# Designing a minibinder for an HTH merR-type domain-containing protein

The target is an HTH merR-type domain-containing protein from Eubacteriales.

Target sequence: MQKNPKPCINTGEFARLCNTNKRTLFHYDAIGLFRPAFVDENGYRYYSENQCDLFFTIRCLQEIGMPLSEIRQYIDHRSPEALRQLLEQQKEKVRQEQEKLRRIEQVIDTKLSLVALSRQPRVQGQIGRVGLEEMPEEYLVLSPPINTGEHD

Starting binder sequence: SETDEAIREYKEAARYYEREAKKKNLSPGSKRLLRFYVRRFKRAAKERDALRAFDVLFLISTVVMP

Predicted complex (target, then binder):
């Protein structure tokens, strides 16, 4: 029996401990994101129970939307300063997406105003061109809600 | 040592988050998760594992200040 300073558990046991599955752990190992503590001569992977904390941290960073390559860079050079830099970069990306979404909302509002105007029956010539398709685009069907359960 | 100083600072931060959690009405599930991470933090600190202690401090902050 190979002696380790800390107990190691197999991939199935670690997956249960971390509320994940073997496929996720194999994938993380394959891409260099999260590696086992020990691989035996037959290629079986073993993890330490303490690795759970880093695994949970990786999942949190993924949930914030960080690319795996940036998470890997952070893992390779872990420090509070490296985390600060990573989070500031992600915050700026989120700010840029918010601006894009605000611009899209402005376009939608303009189109809604146009549709509201076109429903007035006093403008017959315009009714003939607009009134047949009161919902001229199917964009709403292709754009699922992206935030809270209420529509913004 | 630098490790002991870092762990002392992390302990102060963990206490801050525990105080903030008392001000909030955390769900029963979040309270259980917080207790789980606090226990793991204390273990990492006892083992003088500053990197793991910081990892768990990050998780604590996520439960308290999502």
């Amino acid at each position: 029996m190979q002696k380790n300073p800390k107990p190691c558990i197999n991939t199935g046991e670690f997956a249960r401990l971390c509320n994940t599955n073997k496929r996720t752990l194999f994938h993380y190992d394959a891409i260099g994101l999260f590696r086992p503590a020990f691989v035996d001569e037959n290629g079986y992977r073993y993890y330490s129970e303490n690795q759970c904390d880093l695994f949970f941290t990786i999942r949190c960073l993924q949930e914030i939307g960080m690319p795996l390559s940036e998470i890997r860079q952070y893992i390779d050079h872990r420090s509070p300063e490296a985390l600060r830099q990573l989070l500031e970069q992600q915050k700026e990306k989120v700010r840029q997406e918010q601006e894009k979404l605000r611009r899209i909302e402005q376009v939608i509002d303009t189109k809604l105003s146009l549709v509201a105007l076109s429903r007035q029956p006093r403008v017959q010539g315009q009714i003939g061109r607009v009134g047949l398709e009161e919902m001229p685009e199917e964009y709403l069907v292709l754009s699922p809600p992206i935030n809270t359960g209420e529509h913004d | 040592s630098e490790t002991d100083e870092a762990i002392r600072e992390y302990k102060e931060a963990a206490r801050y988050y525990e105080r903030e959690a008392k001000k909030k009405n955390l769900s029963p599930g979040s309270k259980r998760l917080l207790r789980f991470y606090v226990r793991r933090f204390k273990r990492a600190a006892k083992e003088r594992d500053a990197l793991r202690a910081f990892d768990v401090l990050f998780l604590i902050s996520t439960v308290v200040m999502p």

Every structure and binding outcome here is a computer prediction, not a measurement.

## 1. Binder positions 37, 55 and 62

Do isoleucine in place of Tyr37, glutamate in place of Asp55 and serine in place of Thr62 impair binding? Yes, predicted binding falls far below that of the parent, the best design so far.

In the parent, Tyr37 rests against the target's Phe56, Asp55 forms a salt bridge with its Arg78, and Thr62 grazes its Cys60. The variant has no reliable placement on the target, so even conservative edits may matter, though we cannot tell which does.

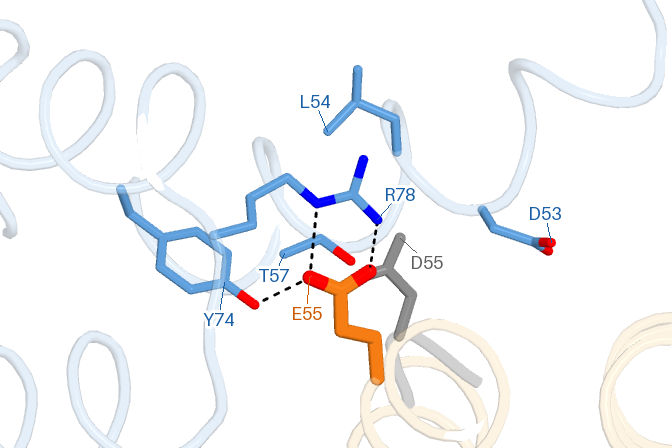
Glutamate in place of Asp55 near the target's Thr57 and Arg78, with the old side chain gray, the new one orange and target residues blue. Only one of the repeated predictions is pictured each time, with dashes for its possible hydrogen bonds; only those that persist from model to model count as bonds in the text.

## 2. Binder positions 37, 54 and 58

Are leucine in place of Tyr37, tryptophan in place of Phe54 and valine in place of Phe58 bad news for binding? Yes, the prediction is very bad news.

Trp54 keeps the target's Pro80 and Leu83, adds Ser79 and hydrogen-bonds to Tyr74. But Val58 reaches only Leu83, where phenylalanine also covered Thr57 and Cys60, and binder residues 36 and 37 both leave the target's Phe56. The lost hydrophobic contact may outweigh the new bond.

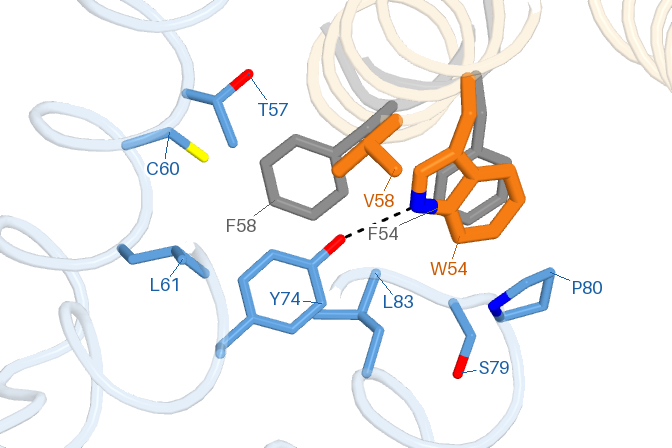
Tryptophan in place of Phe54 and valine in place of Phe58, with the target's Thr57, Cys60, Tyr74, Pro80 and Leu83.

## 3. Binder position 59

How does lysine in place of Leu59 stack up against the parent? It is predicted to fall far behind.

Leu59 lies against the target's Phe56, and with lysine the binder finds no convincing pose. This lone edit suggests that a charged tip is poorly tolerated where leucine covers an aromatic ring.

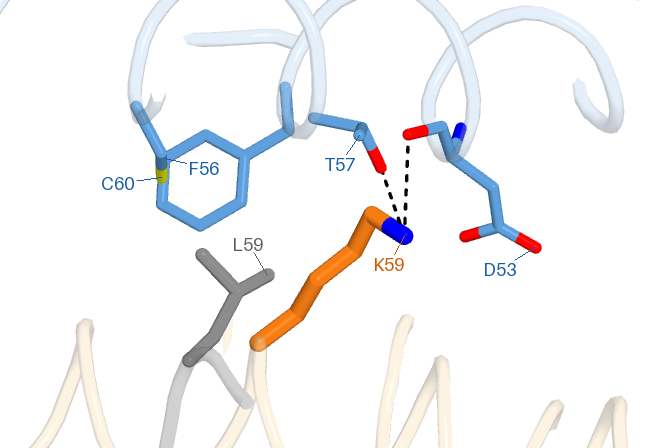
Lysine in place of Leu59, beside the target's Asp53 and Phe56.

## 4. Binder positions 40, 52 and 55

What should we expect from tyrosine in place of Arg40, histidine in place of Arg52 and tyrosine in place of Asp55? Binding is likely to be severely impaired.

In the parent, Arg40 pairs with the target's Glu49 and Asp53, Arg52 with Asp53, and Asp55 with Arg78. Largely uncharged rings cannot replace these salt bridges, which may be why no dependable complex emerges.

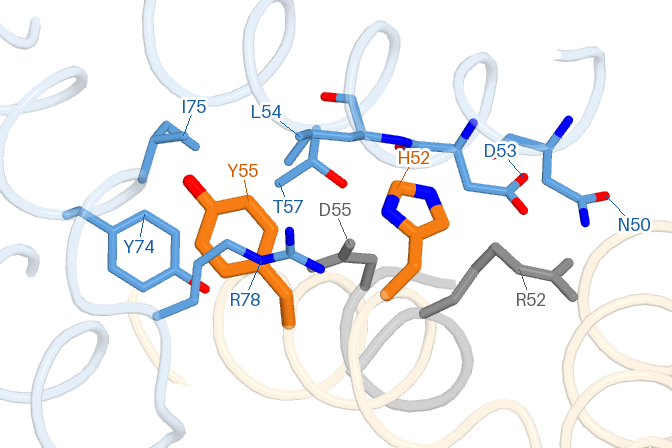
Histidine in place of Arg52 and tyrosine in place of Asp55, overlaid on the parent's pose near the target's Asn50, Asp53 and Arg78.

## 5. Binder positions 36, 51 and 54

Do arginine in place of Phe36, aspartate in place of Leu51 and leucine in place of Phe54 weaken or strengthen the grip? They strengthen the predicted grip, and this variant becomes the parent.

Leu51 simply leaned on the target's Arg78, whereas Asp51 adds a salt bridge. Leu54 meets the loop residues Arg78 and Ser79 and keeps Pro80, giving up Leu83. The binder's Tyr10 now reaches Pro80, and Asp55 gains contact with Asp53 and a backbone hydrogen bond to Thr57.

Arg36 makes no lasting contact, and Tyr37 all but leaves the target's Phe56. A second acid beside Arg78 is a plausible benefit, but no edit can take sole credit.

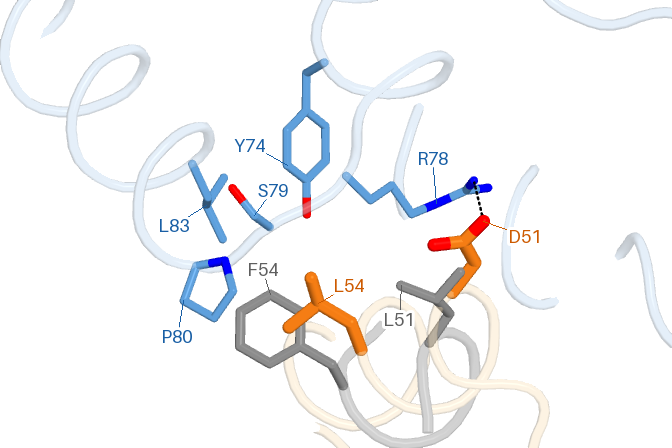
Leucine in place of Phe54 and aspartate in place of Leu51, by the target's Arg78, Ser79, Pro80 and Leu83.

## 6. Binder position 47

Would a variant with lysine in place of Glu47 bind less well than the parent? Yes, far less well in the prediction.

Glu47 only brushes the target's Lys6 and Asn50, and Lys47 holds neither. Elsewhere, the binder's Arg40 loses its salt bridge and hydrogen bond to Glu49. Repulsion from Lys6 might contribute, but such faint contacts hardly explain so large a loss.

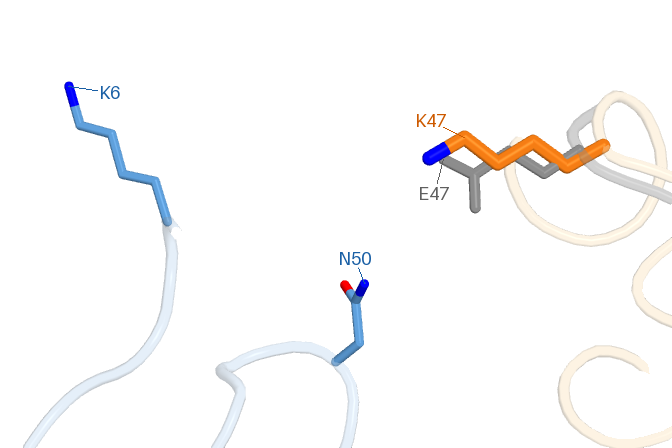
Lysine in place of Glu47, near the target's Lys6 and Asn50.

## 7. Binder position 52

Does leucine in place of Arg52 impair binding? Yes, predicted binding drops sharply.

Both side chains touch the target's Asn50 and Asp53. However, the binder's Arg40 and Arg43 lose their salt bridges to Glu49, and its Leu54 slips off Pro80. Arginine probably suits this polar, acidic surface and helps position the whole binder.

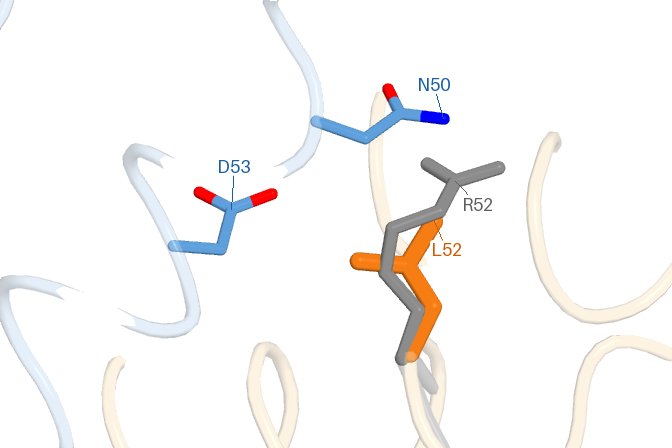
Leucine in place of Arg52, against the target's Asn50 and Asp53.

## 8. Binder positions 37, 40 and 59

Are leucine in place of Tyr37, isoleucine in place of Arg40 and glutamate in place of Leu59 bad news? Yes, modelled binding is much worse, with no trustworthy pose.

Tyr37 has little contact to lose. But isoleucine cannot keep Arg40's salt bridges to the target's Glu49 and Asp53, and glutamate brings a negative charge where Leu59 touches Asp53 and Phe56. Either mismatch could be costly.

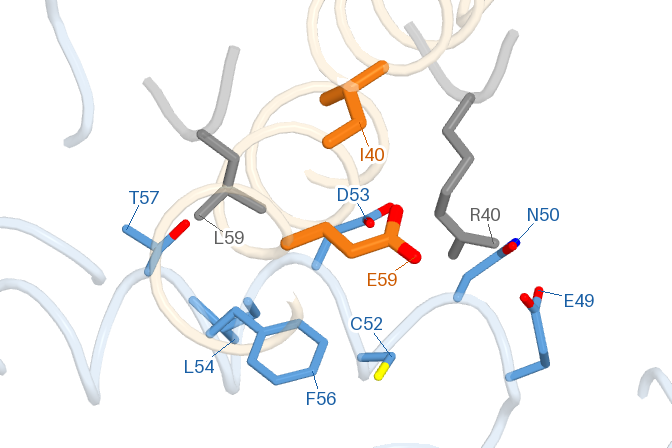
Isoleucine in place of Arg40 and glutamate in place of Leu59, overlaid on the parent's pose near the target's Glu49, Asp53 and Phe56.

## 9. Binder positions 38, 51 and 54

How do isoleucine in place of Val38, glycine in place of Asp51 and phenylalanine in place of Leu54 compare with the parent? They land far behind on predicted binding, without a settled pose.

Val38 has no regular target contact. Glycine removes a salt bridge to the target's Arg78 and tends to loosen helices, while phenylalanine returns bulk beside Ser79 and Pro80. The starting design accommodates that ring, so it need not be the cause.

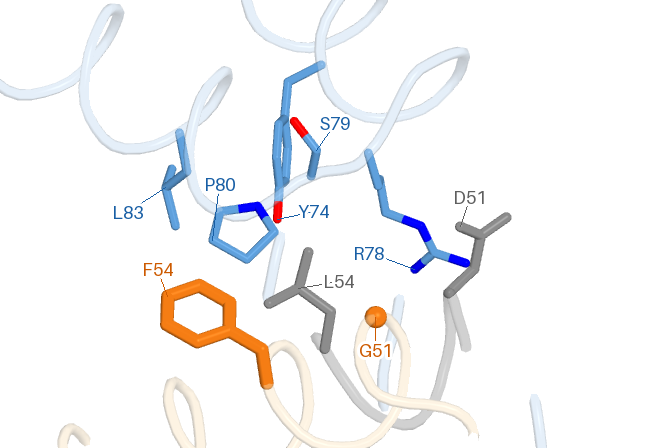
Phenylalanine in place of Leu54 and glycine in place of Asp51, near the target's Arg78, Ser79 and Pro80.

## 10. Binder positions 43, 54 and 59

What is the outlook for isoleucine in place of Arg43, phenylalanine in place of Leu54 and isoleucine in place of Leu59? We expect much weaker binding, and the binder's placement is uncertain.

Arg43's salt bridge to the target's Glu49 becomes impossible, and position 54 grows beside Pro80. Ile59 stays hydrophobic but branches nearer the backbone, perhaps fitting Phe56 less well. These effects cannot be separated.

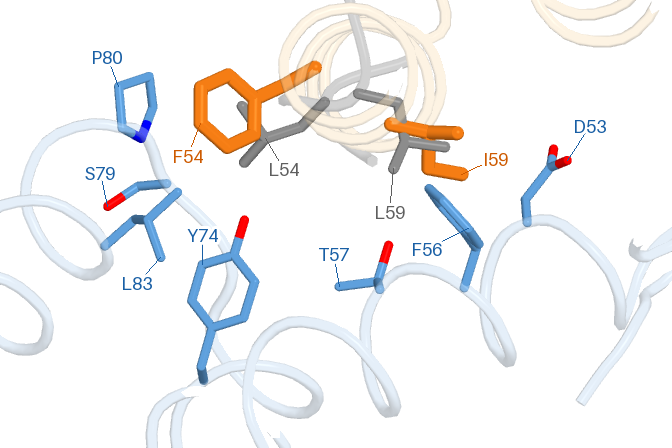
Phenylalanine in place of Leu54 and isoleucine in place of Leu59, with the target's Phe56, Pro80 and Leu83.

## 11. Binder positions 47, 52 and 59

Do arginine in place of Glu47, glutamate in place of Arg52 and phenylalanine in place of Leu59 tighten or loosen the grip? They loosen the computed grip greatly, leaving no credible pose.

On the parent's geometry, the charge reversals would put a base near the target's Lys6 and an acid against its Asp53. Both could repel, and Phe59 may crowd the target's Phe56.

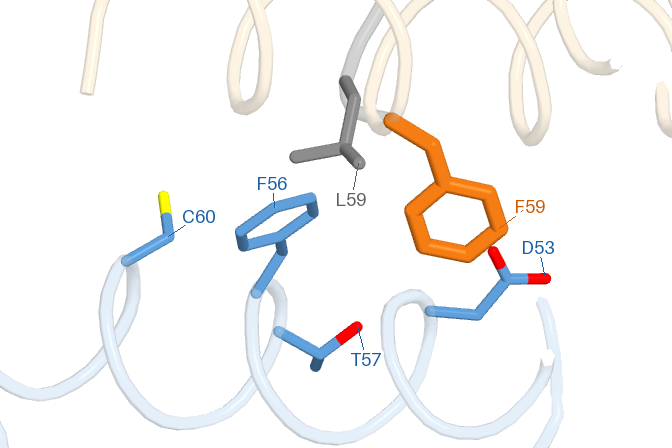
Phenylalanine in place of Leu59, beside the target's Asp53 and Phe56.

## 12. Binder positions 51, 54 and 59

Would glycine in place of Asp51, tryptophan in place of Leu54 and alanine in place of Leu59 leave the binder worse off? Yes, predicted binding is far weaker, with no well-defined complex.

Glycine gives up the pairing with the target's Arg78, tryptophan adds bulk by Pro80, and alanine offers little to cover Phe56. Extra size at one position apparently cannot repay its removal at others.

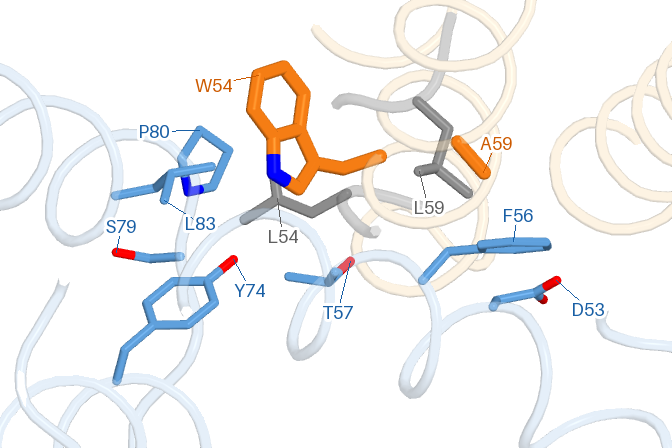
Tryptophan in place of Leu54 and alanine in place of Leu59, near the target's Phe56, Ser79 and Pro80.

## 13. Binder position 55

Does lysine in place of Asp55 impair binding? Yes, severely in the prediction, and no reliable pose remains.

Asp55 touches the target's Asp53 and Leu54, hydrogen-bonds through its backbone to Thr57, and pairs with Arg78. Lysine probably turns that last attraction into repulsion. With only one edit, the evidence points directly at this position.

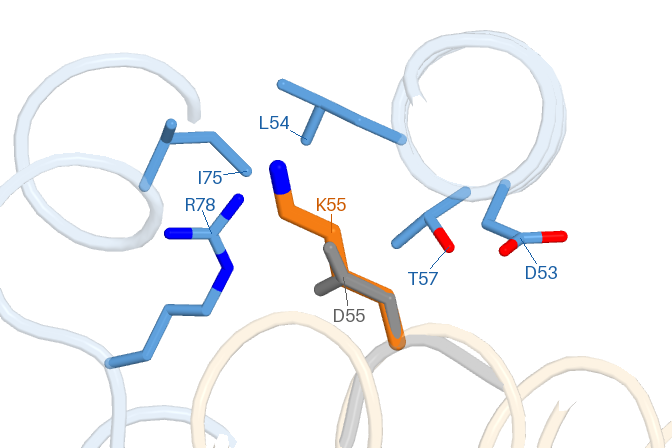
Lysine in place of Asp55, overlaid on the parent's pose near the target's Asp53, Thr57 and Arg78.

## 14. Binder positions 10, 37 and 51

Are leucine in place of Tyr10, methionine in place of Tyr37 and alanine in place of Asp51 bad news? Yes, the computed loss is large.

Leu10 lets go of the target's Pro80, Met37 loses a marginal touch on Phe56, and Ala51 only skims Arg78, without a salt bridge. The binder's Leu54 gains Leu83, but Arg40 and Arg43 part from Glu49. Several supports seem to go at once.

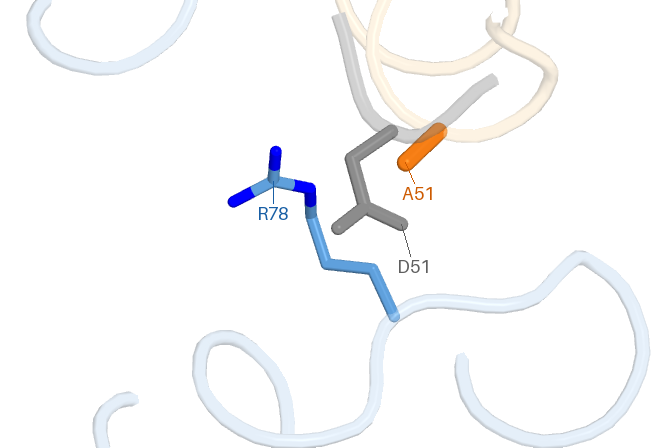
Alanine in place of Asp51, beside the target's Arg78.

## 15. Binder positions 47, 55 and 59

Where do glutamine in place of Glu47, glutamate in place of Asp55 and valine in place of Leu59 stand against the parent? They trail far behind in predicted binding, with the pose unresolved.

Gln47 removes a charge near the target's Lys6, Glu55 lengthens the acid facing Arg78, and Val59 shortens the reach toward Phe56. Both variants carrying Glu55 fare poorly, hinting that length matters alongside charge, though neither isolates it.

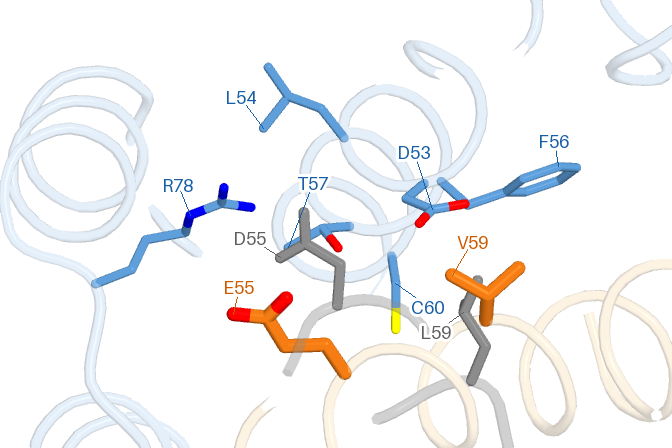
Glutamate in place of Asp55 and valine in place of Leu59, with the target's Asp53, Phe56 and Arg78.

## 16. Binder position 10

What should we expect from phenylalanine in place of Tyr10? Binding is likely to be impaired, though less drastically than in the previous variant.

Either ring sits against the target's Pro80. The missing hydroxyl evidently matters to the prediction, but the contacts do not show why.

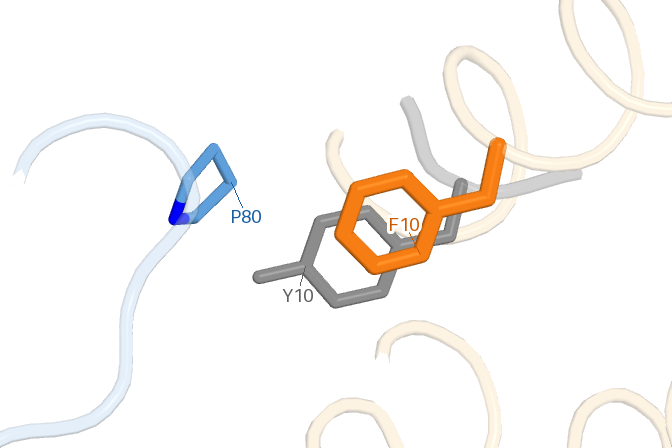
Phenylalanine in place of Tyr10, against the target's Pro80.

## 17. Binder position 54

Does alanine in place of Leu54 weaken or strengthen the grip? It strengthens the predicted grip, and the edit is kept.

The binder's Leu54 presses on the target's Arg78, Ser79 and Pro80, while alanine only grazes Tyr74, Arg78 and Leu83. The binder shifts, and its first helix gains contacts: Ala6 and Glu9 meet Pro80, and Tyr10 adds Ser79. Arg40 releases the target's Glu49 but keeps its salt bridge to Asp53. A smaller side chain seems to make room for a better overall fit.

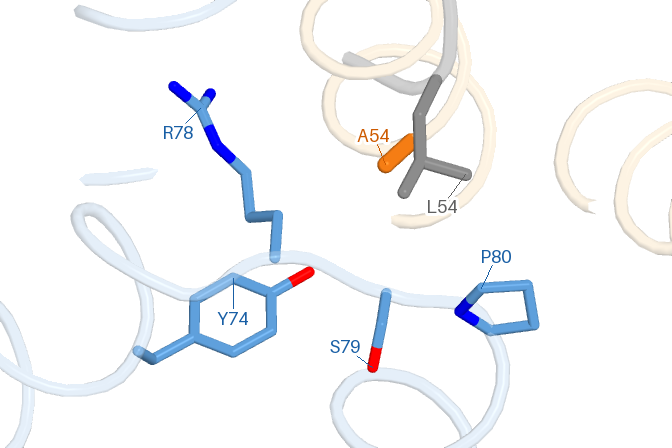
Alanine in place of Leu54, with the target's Tyr74, Arg78, Ser79 and Pro80.

## What the target asks of a binder

The best design comes from variant 17 and carries arginine in place of Phe36, aspartate in place of Leu51 and alanine in place of Phe54. It is predicted to bind better than the start, with a confidently modelled interface.

Final binder sequence: SETDEAIREYKEAARYYEREAKKKNLSPGSKRLLRRYVRRFKRAAKERDADRAADVLFLISTVVMP

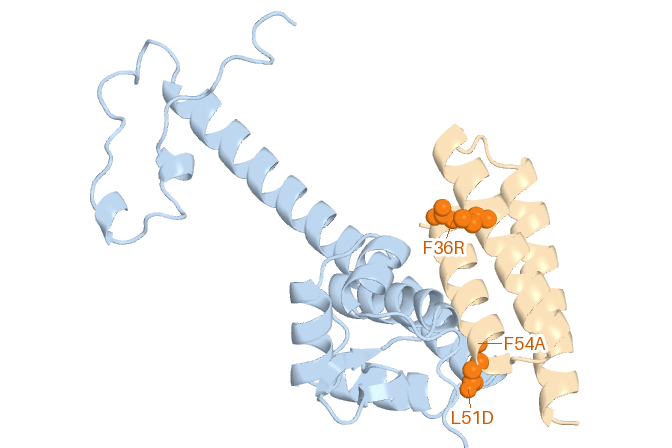
The final complex, with the target pale blue, the binder pale orange and side chains that differ from the start as orange spheres.

The predictions favor hydrophobic side chains against the target's helices. The binder's Phe58 nestles among Thr57, Cys60, Leu61, Leu83, Leu86 and Leu87, its Leu57 adds contact with Leu83, and its Leu59 covers Phe56.

Around these, they favor complementary charge and polarity: aspartates at binder positions 51 and 55 for the target's Arg78, arginine at 40 for Asp53, and arginine at 52 to hydrogen-bond with Asn50. Near the target's Ser79 and Pro80, they prefer a small residue at binder position 54 and tyrosine at 10.

The clearest things to avoid in the binder are lysine at 47, 55 or 59, leucine at 52 and phenylalanine at 10, each of which lowers predicted binding by itself. Shrinking Phe58, altering Leu59 in other ways or removing the acid at 51 also looks risky, although that evidence comes only from combined edits.